# Mutating an antibody Fv against a Flavobacterium Cro/C1-type HTH protein

The target is a Cro/C1-type HTH DNA-binding domain-containing protein from Flavobacterium.

Target sequence: MQSELDNIKETLTERIRILFMEQHNGNKLQFAKKVGCDEKTLRLVFDKNQGMTMNLFFKIAHALKVEPSELIKDLKIDFENDI

Starting Fv, numbered sequentially along each chain: VH: DVQLQESGPSLVKPSQTLSLTCSVTGDVDPGDAWSWIRKFPGNRLEYMGYVEGDGYTTYNPSLKSRISITRDTSKNQYYLDLNSVTTEDTATYYCANRAGDYWGQGTLVTVSA VL: DIVLTQSPATLSVTPGNSVSLSCRASQSGFALYHWYQQKSHESPRLLIKATSELMSGIPSRFSGSGSGTDFTLSINSVETEDFGMYFCQQVGLNDITFGGGTKLEIK

Structure prediction before any mutation:
Amino acid sequence: MQSELDNIKETLTERIRILFMEQHNGNKLQFAKKVGCDEKTLRLVFDKNQGMTMNLFFKIAHALKVEPSELIKDLKIDFENDI
Amino acid sequence: DVQLQESGPSLVKPSQTLSLTCSVTGDVDPGDAWSWIRKFPGNRLEYMGYVEGDGYTTYNPSLKSRISITRDTSKNQYYLDLNSVTTEDTATYYCANRAGDYWGQGTLVTVSA
Amino acid sequence: DIVLTQSPATLSVTPGNSVSLSCRASQSGFALYHWYQQKSHESPRLLIKATSELMSGIPSRFSGSGSGTDFTLSINSVETEDFGMYFCQQVGLNDITFGGGTKLEIK
């Protein structure tokens, strides 16, 4: 289901945004430089729920100094529905 | 380091709009996010919302229909507008950076007929 | 909505003794927990962020711990300058709330 996928992405993005806001005071330009991406990319991910590549996800986890497994911990997929 | 100072009226009548300004000086990064928080009589704190460097806003859901937080990056000023106030909006209003390590001194706003 | 319950509401202590302040969240979830101090006529001061990270300039007698829904601020050997209000804060992206506070006062 497209809405279930959107909910999973939103939850992951919310977790990333919480850490980002606290570590970098909401400064997307500064964070983008640390991640190695454009500030516009972060705006689309945070503000428009755009999906991210696995490469971007790992770069973000590295910049936040958090294990990728902690970001995805307990995210649940309903196996009765298609994604 | 930065310094924050709240300014605006200390008395507002019911049904009017409360408007406050946060002026930020010092080593200000224009990309930083800035918040408004208030403390009611009786020492209860309420987080009101914040505005990001690009103008994106996040508001406390309980205030979302009445609140607007905006910025003027060229002046390093951040604004709170709270519409349709009642006496229950009487509080000390603070501005702070989003991380919460810099706060203004606070300004008491009384809503009274 | 997350409710943070702080206990006790008031804690009386003789300087030199150690204390623990409790903050309990009404439900679990991905969030950060912070501790603030506020003395009379002052603005809140961030002491501890993310459960246990002591802010620069805060004395080492302050420490934080906790997980899940239960969080603790500890003060070893309370000094007279420590008296005042202490607030916990929960930070989620769409849900940022404060506890009701604990007043630390001289016994």

All structures and binding effects described here are inferred by computation, and none has been measured.

## The VH loops around target Met21 and Asn25

Step 1. VH Gly31 only grazes target Gly26 and Asn27. What happens when it is mutated to Leu?

Result: Predicted affinity holds level, and the starting design remains the template. The leucine rests against target Asn27 and Leu29, but this added contact seems to be worth little.

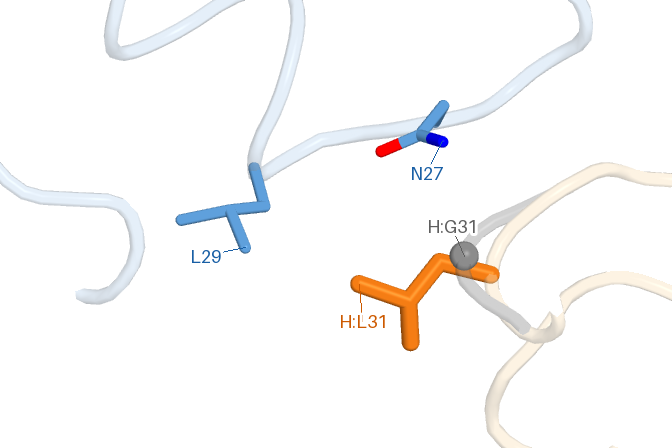
VH Gly31 to Leu beside target Asn27 and Leu29, with the old side chain gray, the new one orange and target residues blue. The close-ups each come from a single predicted structure, whose polar contacts are dashed; only those that persist from model to model count as bonds in the text.

Step 2. VH Arg98 lies against target Met21 and Asn25, forms a salt bridge with Glu22 and makes a backbone hydrogen bond to Asn25. How does Arg98 to Tyr fare?

Result: Predicted affinity rises, and this design becomes the template. Tyrosine keeps the Met21 contact and the backbone bond but gives up the salt bridge, and both it and VH Asn97 ease away from packing on target Asn25. An uncharged side chain may suit the greasy methionine better, and an exposed salt bridge often earns little in competition with water.

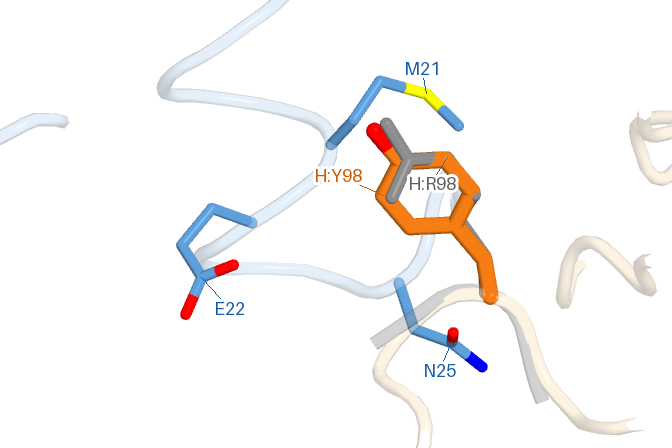
VH Arg98 to Tyr, with target Met21, Glu22 and Asn25.

Step 3. VH Asp32 sits against target Asn25 and hydrogen-bonds to both Asn25 and Asn27. What does Asp32 to Asn do?

Result: The mutant scores about level with the template and is not kept. Asparagine still touches target Asn25, but the hydrogen bonds go, as does a contact between VH Tyr56 and target Arg17. These interactions appear dispensable.

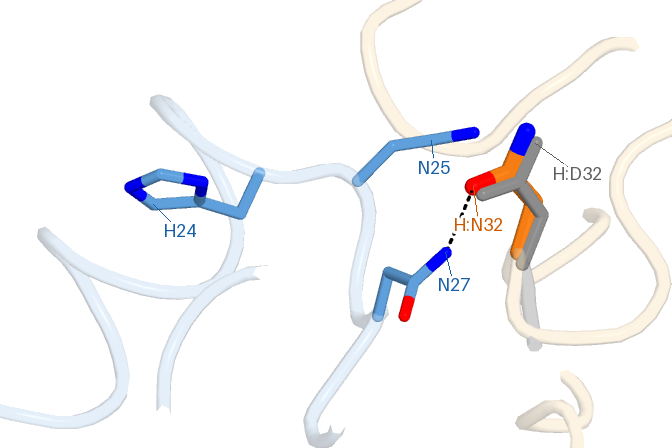
VH Asp32 to Asn, with target His24, Asn25 and Asn27.

## VH Glu52 and the target's basic patch

Step 4. VH Glu52 forms salt bridges with target Arg17 and Lys28, touches Met21 and lies near the like charge of Asp47. What follows from Glu52 to Trp?

Result: Predicted affinity falls sharply, so the template stands. Tryptophan spreads over target Arg17, Phe20, Met21, Lys28 and Phe46, while the salt bridges vanish and VH Tyr56 leaves Arg17. Broad contact is not enough: a bulky ring may crowd these basic residues while offering them no countercharge.

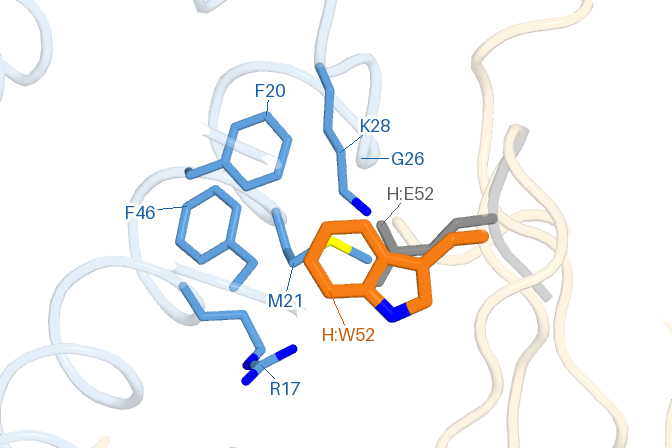
VH Glu52 to Trp, among target Arg17, Phe20, Met21, Gly26, Lys28 and Phe46.

## The target helix from Glu14 to Glu22

Step 5. VH Tyr98 touches target Met21 and bonds through the backbone to Asn25. VL Phe30 covers target Arg15, Ile18 and Leu19, and VL Gly92 just brushes Ile18. What if VH Tyr98 to Leu, VL Phe30 to Met and VL Gly92 to Ala are combined?

Result: The combination is disfavored by the calculation and is dropped. The Fv shifts on the target, leaving VH Leu98 with only faint contacts, VL Met30 on target Glu14, Arg15 and Ile18, and VL Ala92 skimming Arg17. VH Glu52 gains a salt bridge to target Arg43, but it and VH Asp54 approach the acidic Glu39. VH Asp32 and Ala33 lose their hold on target Asn25, which may explain the decline, though no one mutation can be blamed.

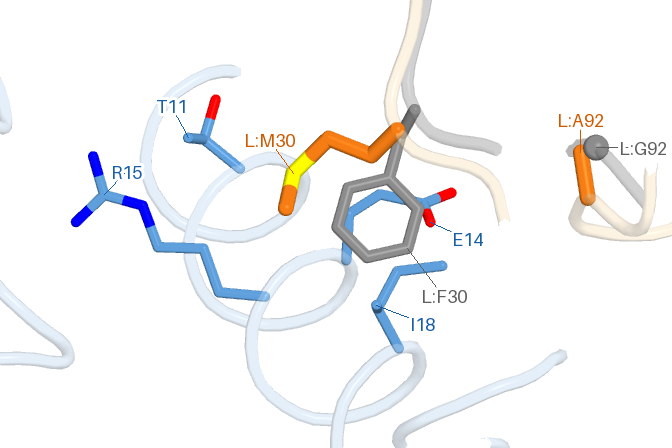
VL Phe30 to Met and VL Gly92 to Ala near target Thr11, Glu14, Arg15 and Ile18, with the old binder laid onto the new pose.

Step 6. VL Phe30 again starts on target Arg15, Ile18 and Leu19. What is the effect of Phe30 to His alone?

Result: This design scores below the template and is set aside. Histidine reaches only target Arg15. VL Leu93 loses target Arg15 and VH Tyr56 loses Arg17, although VH Asn97 regains Asn25. The likely cost is uncovering the hydrophobic Ile18 and Leu19 without making new polar bonds in return.

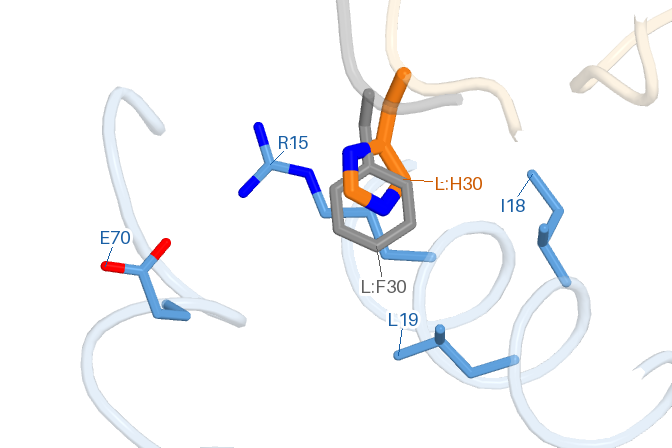
VL Phe30 to His, with target Arg15, Ile18, Leu19 and Glu70.

Step 7. With VH Tyr98 resting on target Met21 and backbone-bonded to Asn25, how does Tyr98 to Ile compare?

Result: The calculation finds little difference, and tyrosine stays. Isoleucine contacts target Met21 and Asn25 without the backbone bond. VH Asn97 takes up a hydrogen bond to target Asn25 as VH Asp32 loses its own, and VH Glu52 parts from target Arg17 and Met21. Nonpolar contact with Met21 seems to matter more than an aromatic ring.

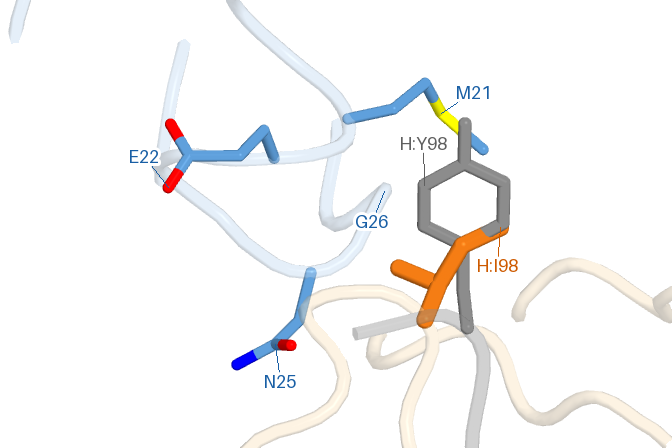
VH Tyr98 to Ile, with target Met21, Glu22, Asn25 and Gly26.

Step 8. VH Asp32 bonds to target Asn25 and Asn27, VH Glu52 pairs with target Arg17 and Lys28, and VL Phe30 covers target Arg15, Ile18 and Leu19. What comes of VH Asp32 to Tyr, VH Glu52 to Lys and VL Phe30 to Asn together?

Result: Predicted affinity is essentially unchanged, and so is the template. VH Tyr32 leans on target Asn25, VH Lys52 finds no lasting partner, and VH Asp54 loses its salt bridge to target Lys28 along with its closeness to Asp47. Meanwhile, VL Asn30 hydrogen-bonds to target Glu14 and Arg15, and VH Asn97 and Tyr98 close in on target Asn25.

Gains may offset losses here. The salt bridges are evidently not essential in this combination, which suggests that tryptophan's bulk was part of the trouble in step 4.

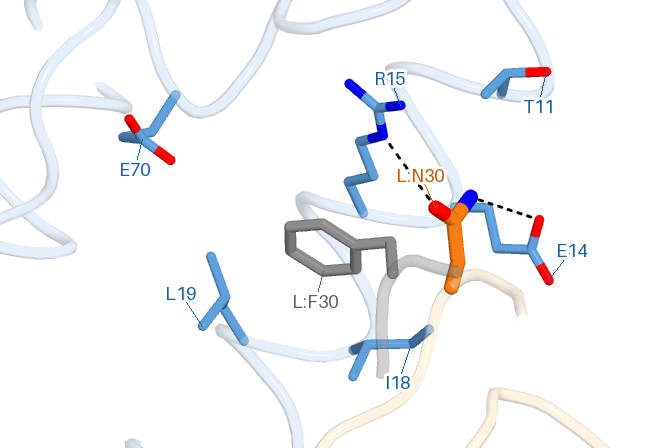
VL Phe30 to Asn, with target Thr11, Glu14, Arg15, Ile18, Leu19 and Glu70.

## CDR-H1 and CDR-H2 around target Asn27 and Lys28

Step 9. VH Gly31 lightly touches target Gly26, Asn27 and Lys28. Does Gly31 to Glu make a difference?

Result: It is neither favored nor disfavored by the calculation, and glycine remains. Glutamate lies against target Asn27 but also near Glu39, so any benefit of contact may be cancelled by repulsion, or both effects may be small.

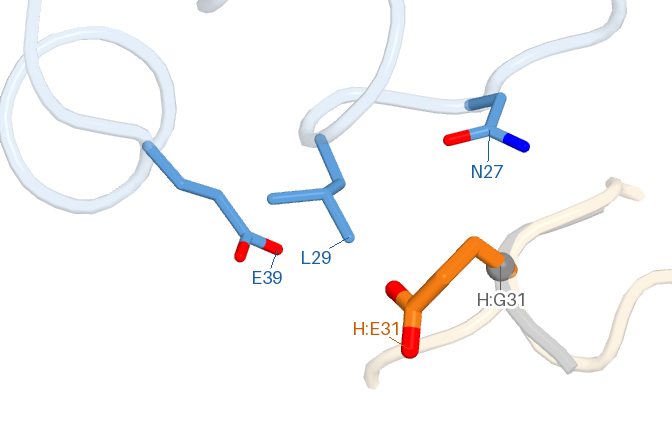
VH Gly31 to Glu, with target Asn27, Leu29 and Glu39.

Step 10. VH Gly31 skims the target's Asn27 loop. VH Asp54 pairs with target Lys28, touches Arg43 and sits near Asp47, while VL Leu32 contacts target Ile18, Leu19 and Glu22. How do VH Gly31 to Pro, VH Asp54 to His and VL Leu32 to Thr fare as a set?

Result: The set scores far below the template and is discarded. VH Pro31 makes only glancing contact, VH His54 has no stable partner, and VL Thr32 retains just target Glu22. VH Asp29 and Asp32 both lose their hydrogen bonds to target Asn27, though VL Lys49 gains one to the backbone of Glu22. Proline may distort CDR-H1, and threonine may be too small and polar for Ile18 and Leu19, but the effects cannot be separated.

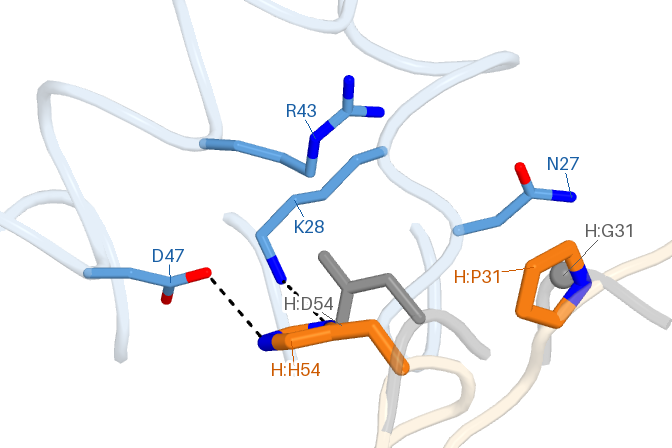
VH Asp54 to His and VH Gly31 to Pro, with target Asn27, Lys28, Arg43 and Asp47.

Step 11. VH Ala33 makes a backbone-to-backbone hydrogen bond with target Asn25, VH Asp54 pairs with target Lys28 beside Arg43, and VH Asn97 grazes target Asn25. What about VH Ala33 to His, Asp54 to Arg and Asn97 to Ser?

Result: Predicted affinity falls steeply, and none of the mutations is carried forward. The calculation cannot place the Fv reliably, so there are no contacts to explain the drop. Histidine could crowd the approach to target Asn25, and arginine could be repelled by Lys28 and Arg43, but both ideas are conjecture.

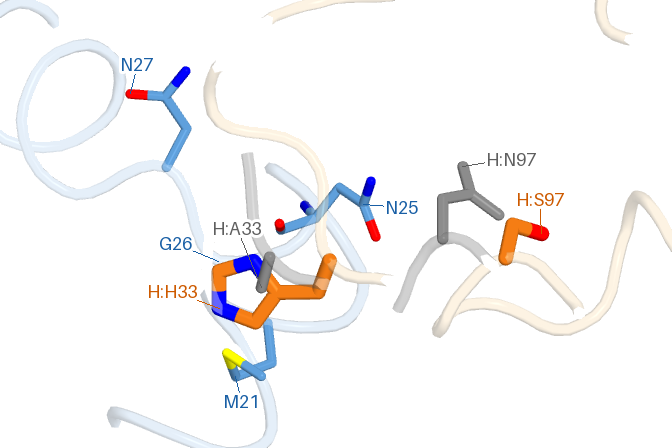
VH Ala33 to His and VH Asn97 to Ser, with target Met21, Asn25, Gly26 and Asn27.

Step 12. VH Gly31 still has only light contact with target Gly26, Asn27 and Lys28. What does Gly31 to Ser bring?

Result: Predicted affinity stays about where it was, and the mutation is not adopted. Serine settles against target Asn27. With leucine, glutamate and serine all tolerated, this position appears to care little about size or charge.

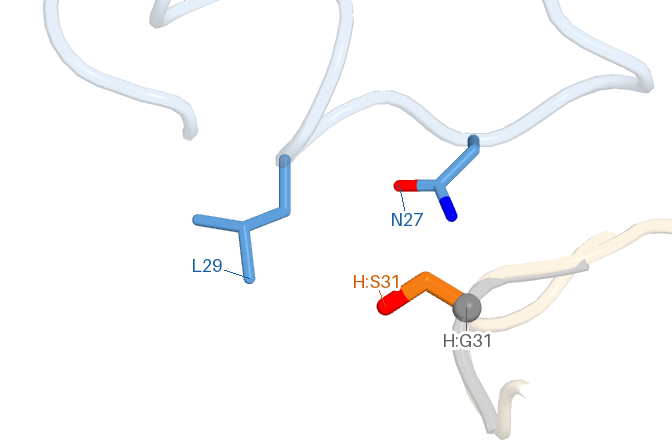
VH Gly31 to Ser, with target Asn27 and Leu29.

Step 13. VH Thr58 only just reaches target Arg17. What happens with Thr58 to Val?

Result: The two designs score alike, so threonine stays. Valine has no persistent contact with the target, and the hydroxyl it replaces was probably contributing little.

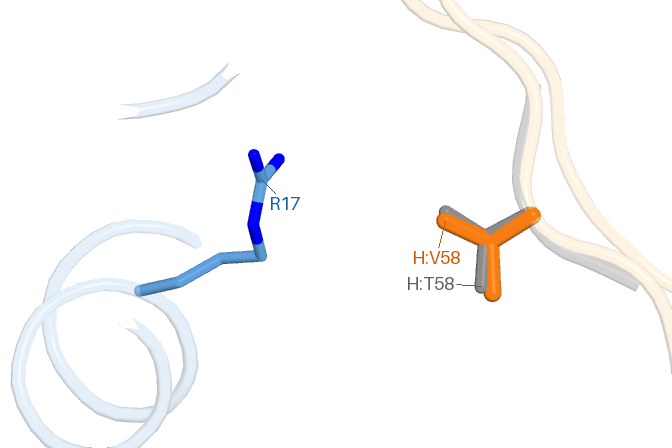
VH Thr58 to Val, with target Arg17.

## CDR-H3 at target Asn25

Step 14. VH Asn97 makes slight contact with target Asn25. How does the design respond to Asn97 to Ala?

Result: Predicted affinity hardly moves, and the template keeps asparagine. Alanine brushes target Asn25 just as lightly, suggesting that the amide does little in this template.

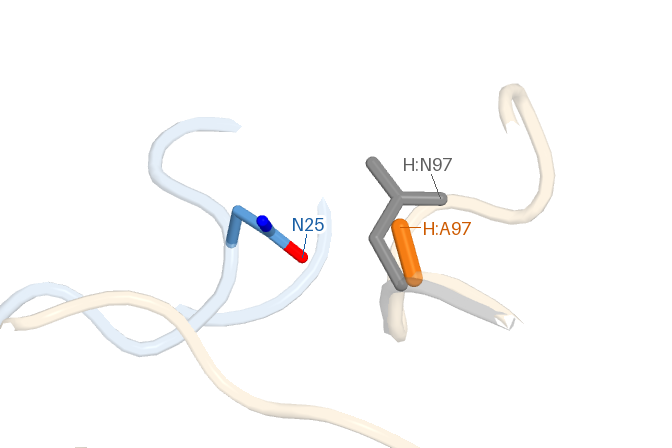
VH Asn97 to Ala, with target Asn25.

Step 15. VH Asp101 has no steady contact with the target. What does Asp101 to Glu change?

Result: The mutation is favored by the calculation and enters the template. Glutamate hydrogen-bonds to target Asn25, and VH Asn97 now bonds to and presses against the same residue, while VH Asp32 gives up its bond there. The extra methylene probably brings the carboxylate within reach of the target's amide.

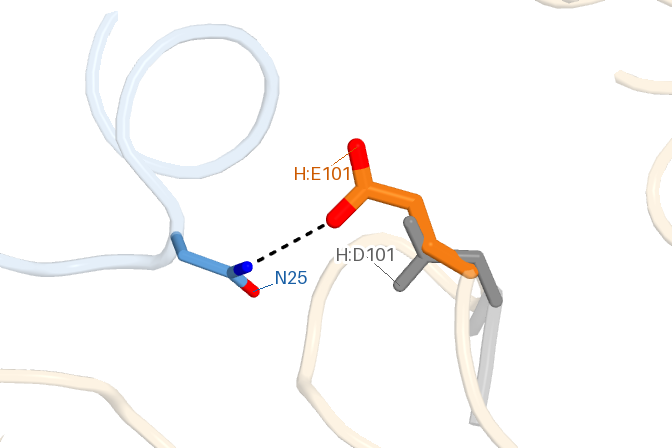
VH Asp101 to Glu, with target Asn25.

## The rim of the interface in VH and VL

Step 16. VH Gly31 skims target Gly26 and Asn27, VH Tyr56 grazes target Arg17, and VL Phe30 covers target Arg15, Ile18 and Leu19. What is the joint effect of VH Gly31 to Asn, VH Tyr56 to Lys and VL Phe30 to Trp?

Result: This design scores above the template and replaces it. VH Asn31 rests on target Asn27, and VH Lys56 touches target Asp47 while lying near the like charge of Arg17. VL Trp30 covers the same residues as phenylalanine did, and VL Leu93 loses target Ile18. A broader ring on the hydrophobic patch or a positive charge near Asp47 could help, but neither was tested alone.

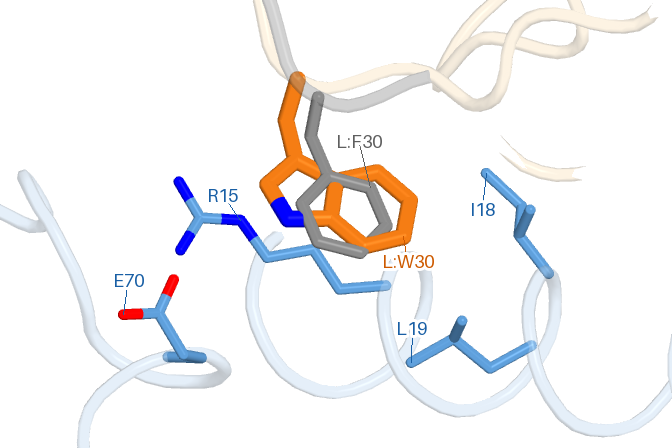
VL Phe30 to Trp, with target Arg15, Ile18, Leu19 and Glu70.

## What this target wants from a binder

The best design comes from step 16 and carries VH Gly31 to Asn, Tyr56 to Lys, Arg98 to Tyr and Asp101 to Glu, with VL Phe30 to Trp. Its predicted affinity is far above that of the starting Fv, and its interface is modelled with confidence.

Final sequence: VH: DVQLQESGPSLVKPSQTLSLTCSVTGDVDPNDAWSWIRKFPGNRLEYMGYVEGDGKTTYNPSLKSRISITRDTSKNQYYLDLNSVTTEDTATYYCANYAGEYWGQGTLVTVSA VL: DIVLTQSPATLSVTPGNSVSLSCRASQSGWALYHWYQQKSHESPRLLIKATSELMSGIPSRFSGSGSGTDFTLSINSVETEDFGMYFCQQVGLNDITFGGGTKLEIK

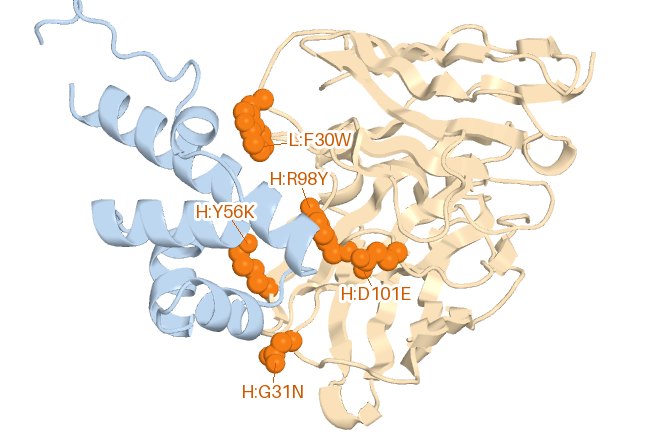
The whole final complex, with the target pale blue, the binder pale orange and the side chains that differ from the start as orange spheres.

The predictions favor a binder that surrounds target Asn25 with hydrogen-bonding partners. VH Ala33, Tyr98 and Ala99 supply backbone bonds, joined by VH Asn97 and by VH Glu101, which is preferred to the shorter aspartate.

Along the target helix, they favor nonpolar cover. Target Met21 suits tyrosine or isoleucine at VH 98, and target Ile18 and Leu19 suit a large aromatic at VL 30 alongside VL Leu32. VL His34 hydrogen-bonds to target Glu22, but a salt bridge there from VH 98 is unnecessary. VH Glu52 complements target Arg17 and Lys28, although its charge could be reversed without predicted loss in one combination. VH 31 accepts varied side chains, and modest changes at VH 32, 58 and 97 matter little.

The calculation argues against tryptophan at VH 52 and histidine at VL 30. The combinations that loosened CDR-H1 from target Asn25 or Asn27 while uncovering Leu19 are also disfavored, as are both that replaced VH Asp54, though the individual causes remain unresolved.